# Editing a nanobody against mitochondrial ribosomal protein S34

How can a binder cover a surface where greasy side chains sit among acidic and basic ones? It must bury the nonpolar patches while leaving nearby charges with partners or water. That is the problem posed by this site on mitochondrial ribosomal protein S34 from Chloropicon roscoffensis. All structures and binding effects here are computed, not measured.

Target sequence: MAAPLKQGVKLFEIVKKLPGLGIGRTVTRVTWPSDSYWRIVDVKPKVDGNSGKIWGYKVWKGEKQTSDHCKVFGSAKKVWTLLPKDAHPEKL

Starting nanobody: QVQLVESGGGLVQPRGSLRLSCAASGFVSDIVLRSWYRQAPGKEREMVSTIIMKTGKENYSDSVKGRFTISRDNAKNTVYLHMNSLKPEDTAVYYCNAMRVYRDPWGQGTQVTVSS

Numbering is sequential along each chain, not an antibody scheme. Edits are always in the nanobody, whose binding loops are CDR1, CDR2 and CDR3. Each round is compared with the reference, the best design so far.

## Threonine 50 to phenylalanine, asparagine 59 to glutamine, arginine 103 to lysine

What do two larger CDR2 residues and a CDR3 swap do? Predicted affinity falls sharply, and no reliable pose emerges. In the reference, Thr50 and Asn59 rest on target Ile23, Asn59 hydrogen-bonds to target Asp42, and Arg103 touches target Glu90. The extra bulk may crowd Ile23.

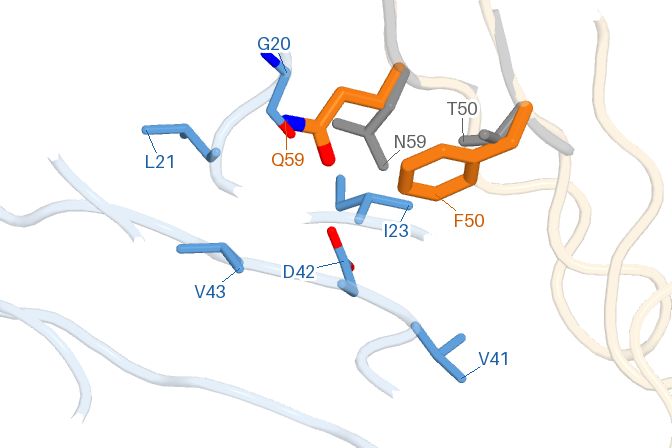
Phe50 and Gln59 overlaid on the earlier pose near target Ile23 and Asp42, with old side chains gray, new ones orange and target residues blue. These views use one predicted model apiece and draw its polar contacts as dashes; the text follows the consensus of the predictions, so the two can differ.

## Leucine 33 to glutamate, isoleucine 52 to methionine, lysine 54 to methionine

How does a more acidic CDR1 fare with two CDR2 methionines? Computed binding drops steeply, leaving the pose uncertain. Glutamate brings charge where Leu33 grazes target Ile23 and Val41, a plausible mismatch. Also replaced are Ile52, against target Val41 and Asp42, and Lys54, whose charge suits neighboring target Asp68.

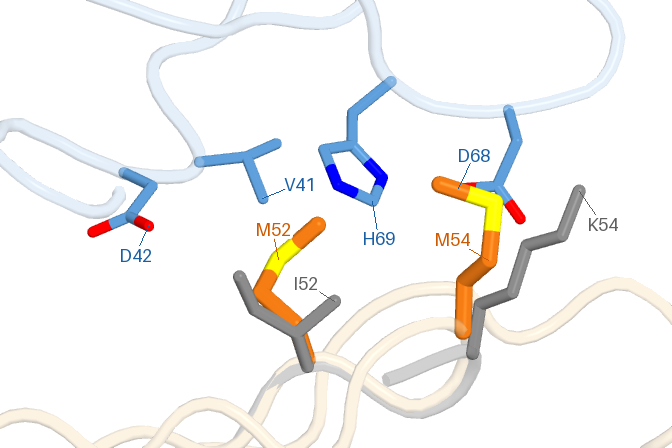
Met52 and Met54 overlaid on the earlier pose near target Val41, Asp42 and Asp68.

## Valine 28 to isoleucine, valine 32 to isoleucine, lysine 57 to arginine, tyrosine 102 to leucine

What follows from edits across all three loops? Predicted affinity rises, and this becomes the reference. Ile32 keeps valine's contacts with target Val41 and Tyr57. Arg57 retains the salt bridge to target Asp42 and adds a hydrogen bond to the target's Val43 backbone, which may offset its closeness to positive target Lys44. Leu102 gives up tyrosine's hydrogen bond to target Glu63, and position 28 makes no steady contact. No edit can be credited alone.

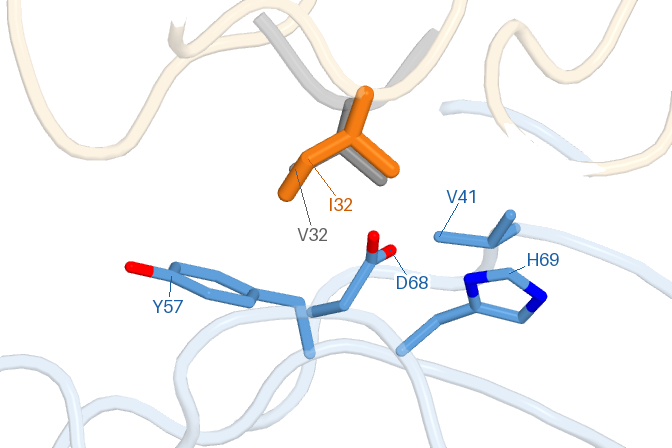
Valine 32 to isoleucine beside target Val41 and Tyr57.

## Isoleucine 32 to glutamine, threonine 50 to serine, asparagine 59 to arginine

How do more polar CDR1 and CDR2 residues perform? They are computed to be strongly unfavorable. Gln32 keeps target Tyr57 but loses Val41, and Ser50 only brushes target Ile23. Arg59 trades a hydrogen bond to target Asp42 for one to the Val43 backbone. Thinner nonpolar packing may outweigh a new salt bridge from Lys54 to target Asp68.

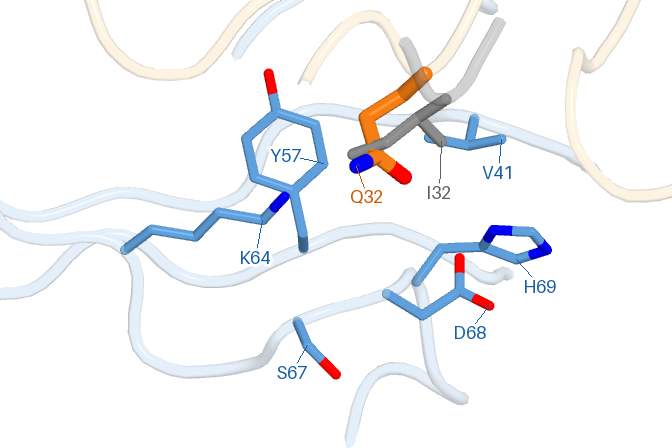
Isoleucine 32 to glutamine beside target Val41 and Tyr57.

## Leucine 33 to tyrosine, isoleucine 52 to valine, arginine 100 to valine, arginine 103 to tryptophan

What happens with new aromatics and valines across the loops? Computed binding goes far down, without a dependable pose. Tyrosine may be too large where Leu33 skims target Ile23 and Val41, while Val52 offers less surface to target Val41. Arg100 bonds through its backbone and Arg103 hardly touches the target, so their contacts explain little.

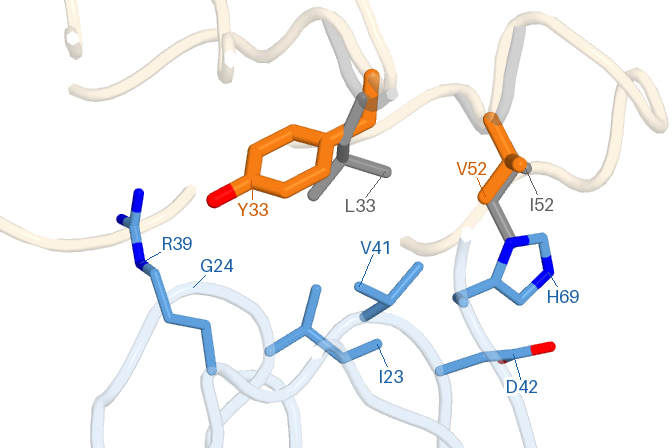
Tyr33 and Val52 overlaid on the earlier pose near target Ile23, Val41 and Asp42.

## Isoleucine 32 to phenylalanine, arginine 57 to threonine, asparagine 59 to aspartate, methionine 99 to leucine

How does a less positive CDR2 combine with two nonpolar swaps? Predicted affinity falls heavily, and the pose is unresolved. Thr57 cannot form arginine's salt bridge with target Asp42, and Asp59 may repel that same acid. Phe32 and Leu99 also reshape two side chains that lie against target Val41.

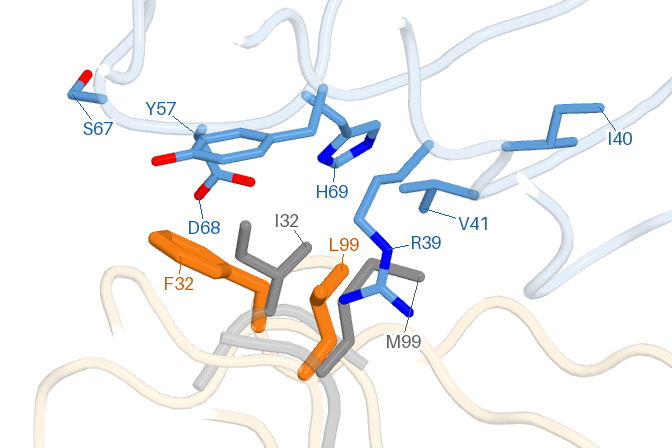
Phe32 and Leu99 overlaid on the earlier pose near target Arg39, Val41 and Tyr57.

## Leucine 33 to isoleucine, glutamate 58 to isoleucine, arginine 100 to glutamate

What comes of isoleucines in CDR1 and CDR2 with a CDR3 charge reversal? Computed binding goes up greatly, making this the reference. Ile33 sits against target Ile23 and Val41, which leucine only grazed. Position 100 keeps its backbone hydrogen bond to target Arg39, where a negative side chain may be more welcome. Position 58 has no steady contact.

The pose also shifts, so credit is hard to assign. Framework Tyr37, Arg45 and Met47 now meet target Lys85, Asp86 and Pro19, respectively. Ile32 leaves target Val41, Met47 leaves target Gly20, and Arg45 loses its backbone bond to target Lys85.

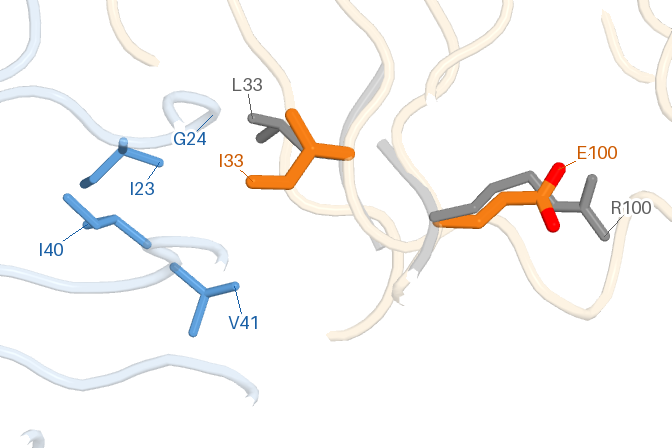
Leucine 33 to isoleucine and arginine 100 to glutamate near target Ile23 and Val41, with the old binder overlaid on the new pose.

## Threonine 50 to asparagine, valine 101 to proline, leucine 102 to glycine, aspartate 104 to arginine

What does reworking CDR3 alongside one CDR2 edit bring? Predicted affinity plunges, with no trustworthy pose. Val101 hydrogen-bonds through its backbone to target Arg39, and proline lacks a backbone NH. Glycine removes the side chain covering target Val59, Glu63 and Lys64, while Arg104 replaces a salt bridge to target Lys85 with likely repulsion. Thr50 makes only slight contact.

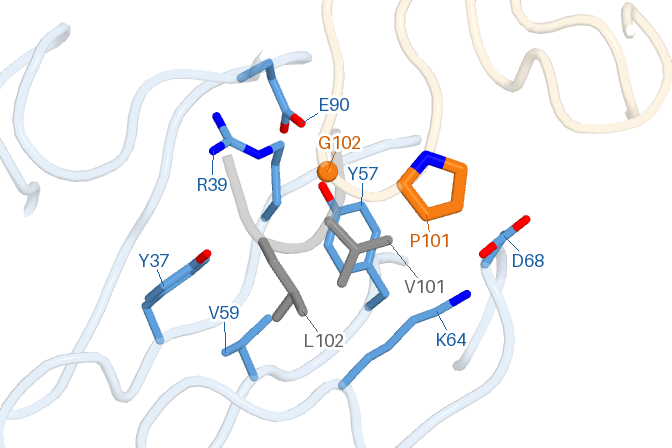
Pro101 and Gly102 near target Arg39, Val59 and Lys64.

## Isoleucine 52 to asparagine, arginine 57 to lysine, glutamate 100 to threonine

How do three polar replacements in CDR2 and CDR3 fare? The set is computed to be very unfavorable and yields no clear pose. Asparagine probably suits target Ile23 less than Ile52 does, and Thr100 removes negative charge near target Arg39. Lys57 bridges to target Asp42 in the starting design, so its role is unclear.

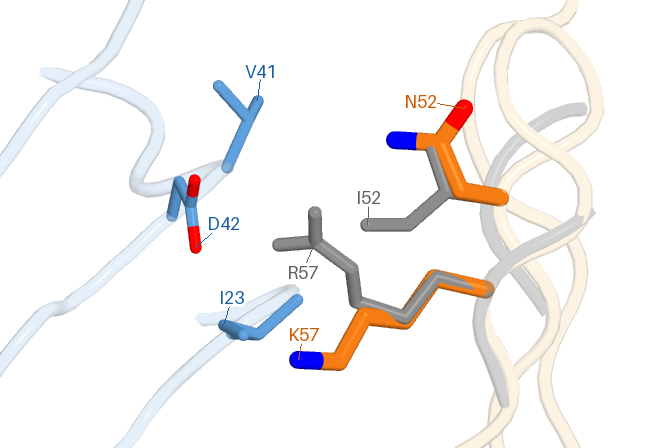
Asn52 and Lys57 overlaid on the earlier pose near target Ile23 and Asp42.

## Isoleucine 33 to valine, isoleucine 52 to leucine, asparagine 97 to glutamate, valine 101 to glutamate

What if two aliphatic swaps accompany two CDR3 acids? Computed binding goes down sharply, and no pose is convincing. Both isoleucines touch target Ile23, where shape may matter. Glu97 replaces a hydrogen-bond partner of target Lys85, and Glu101 puts charge where valine nestles against target Tyr57 and Lys64.

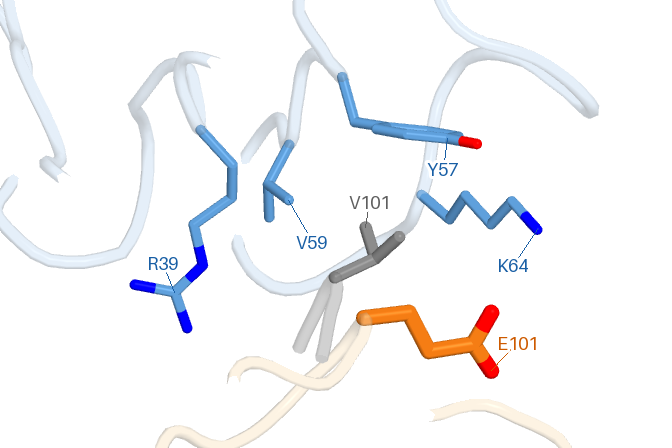
Glu101 overlaid on the earlier pose near target Tyr57 and Lys64.

## Isoleucine 32 to histidine, valine 101 to aspartate, leucine 102 to glycine

What is the effect of fewer aliphatic residues in CDR1 and CDR3? Predicted affinity falls a long way, with the pose in doubt. Ile32 and Val101 both lean on target Tyr57, and Leu102 on target Val59. Losing this nonpolar cover is a likely cause.

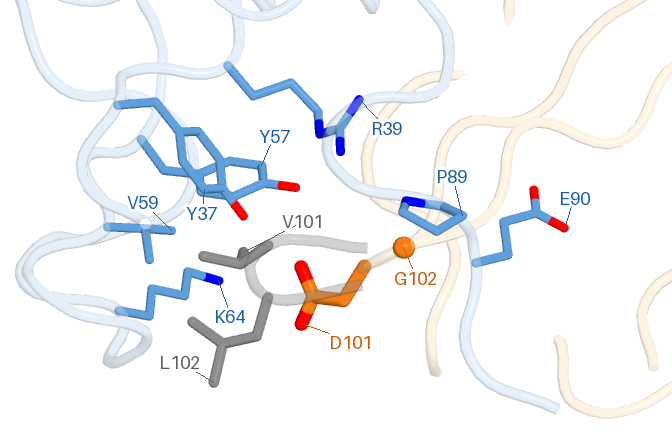
Asp101 and Gly102 near target Tyr57, Val59 and Lys64.

## Isoleucine 52 to tyrosine, asparagine 97 to aspartate, glutamate 100 to alanine, aspartate 104 to glutamine

How do a CDR2 aromatic and rearranged CDR3 charges perform? They are computed to be highly unfavorable, giving no firm pose. Tyr52 may crowd target Ile23, and Ala100 drops the acid near target Arg39. Gln104 cannot form a salt bridge to target Lys85; Asp97 could in principle, but does not rescue the set.

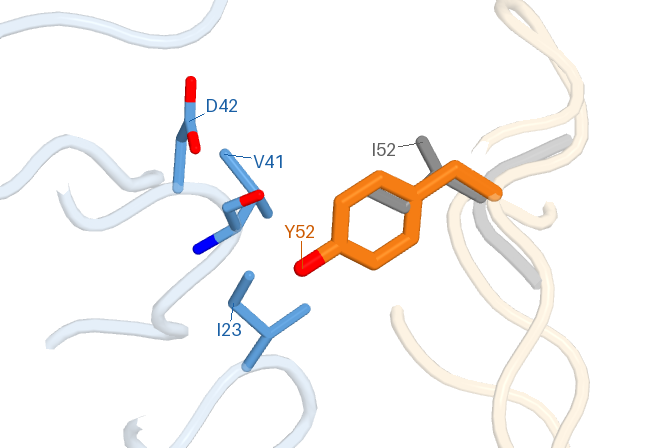
Tyr52 overlaid on the earlier pose near target Ile23 and Val41.

## Isoleucine 33 to leucine, arginine 57 to lysine, glutamate 100 to isoleucine, leucine 102 to tyrosine

What happens when three starting residues return alongside a new one in CDR3? Computed binding drops far, and the pose is unreliable. Leu33 may loosen the fit against target Ile23 and Val41, and Tyr102 may not suit leucine's place on target Val59. Lys57 keeps its charge, but Ile100 removes the acid near target Arg39.

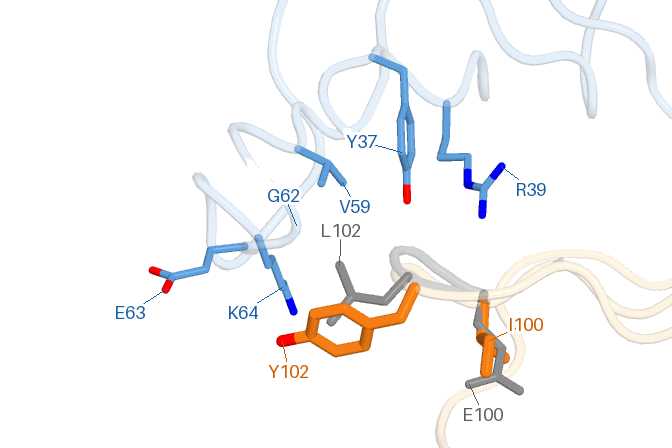
Ile100 and Tyr102 overlaid on the earlier pose near target Arg39, Val59 and Lys64.

## Arginine 57 to histidine, valine 101 to glutamate, arginine 103 to glutamine

What does making CDR2 and CDR3 more negative do? Predicted affinity falls steeply, with no settled pose. Mostly neutral histidine is probably a poor substitute in the salt bridge to target Asp42, and Glu101 again places charge by target Tyr57. Arg103 only skims target Arg39.

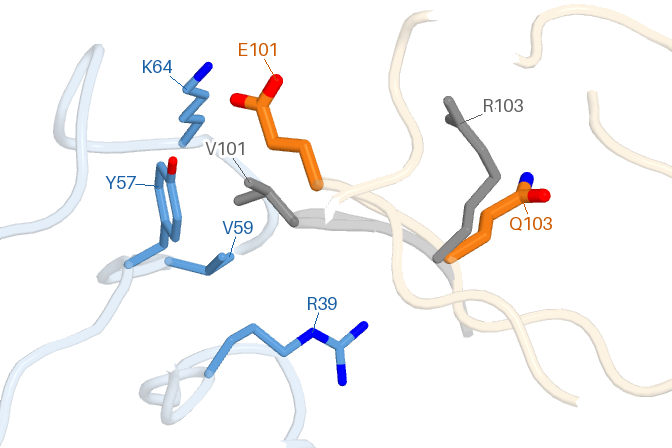
Glu101 and Gln103 overlaid on the earlier pose near target Arg39, Tyr57 and Lys64.

## Isoleucine 33 to asparagine, isoleucine 52 to valine, asparagine 59 to tryptophan, leucine 102 to methionine

How does changing size and polarity across the loops turn out? Computed binding goes down markedly, and the pose shifts. Asn33 hydrogen-bonds to the target's Val41 backbone, but it and Val52 both leave target Ile23. Met102 loses target Glu63, and the framework contacts with target Lys85, Asp86 and Pro19 gained earlier are lost. These losses seem to outweigh gains such as Trp59 reaching target Pro19.

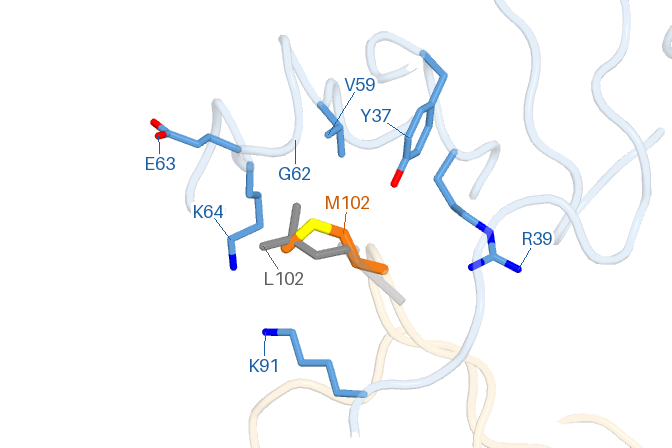
Leucine 102 to methionine beside target Val59, Glu63 and Lys64.

## Arginine 57 to lysine, glutamate 100 to alanine, leucine 102 to valine

What do smaller side chains in CDR2 and CDR3 bring? The combination is computed to be strongly unfavorable, and its pose is uncertain. Val102 may fall short of target Val59 and Lys64. Ala100 removes charge near target Arg39, while Lys57 could still pair with target Asp42.

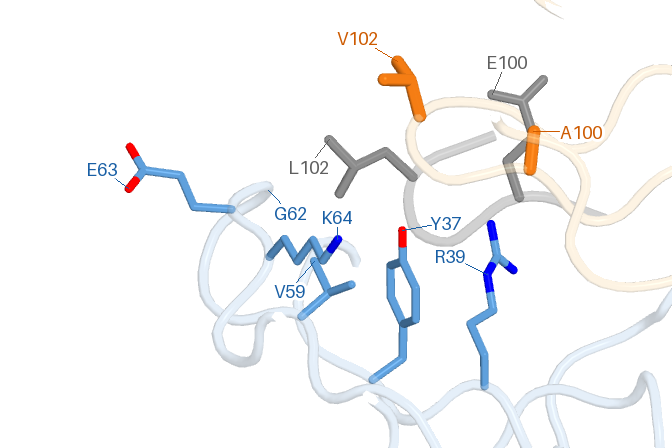
Ala100 and Val102 overlaid on the earlier pose near target Arg39, Val59 and Lys64.

## The resulting design

The best design comes from the seventh round and carries the third round's edits too. Its predicted affinity is far above the start's, with a confidently modelled interface.

Final nanobody: QVQLVESGGGLVQPRGSLRLSCAASGFISDIIIRSWYRQAPGKEREMVSTIIMKTGRINYSDSVKGRFTISRDNAKNTVYLHMNSLKPEDTAVYYCNAMEVLRDPWGQGTQVTVSS

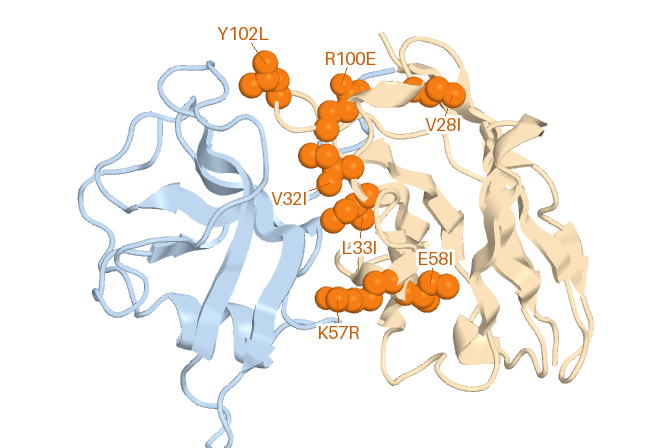
The final complex, with the target pale blue, the binder pale orange and side chains that differ from the start as orange spheres.

## What does this target want from a binder?

The predictions favor aliphatic side chains on its nonpolar patches: Ile33 and Ile52 on target Ile23, Ile32 and Val101 on target Tyr57, and Leu102 on target Val59. Met99 lies against target Gly24 and Arg39, and the framework adds contacts at target Pro19, Lys85 and Asp86.

They also favor matched charges, with Lys54 facing target Asp68, Arg57 facing target Asp42, and Asp104 joining Asn97 at target Lys85. The backbones of Glu100 and Val101 bond to target Arg39.

Combinations that put polar or bulky residues at the aliphatic positions, shorten Leu102 or remove salt bridges are predicted to bind much less well. Because edits always come in groups, these preferences remain inferences.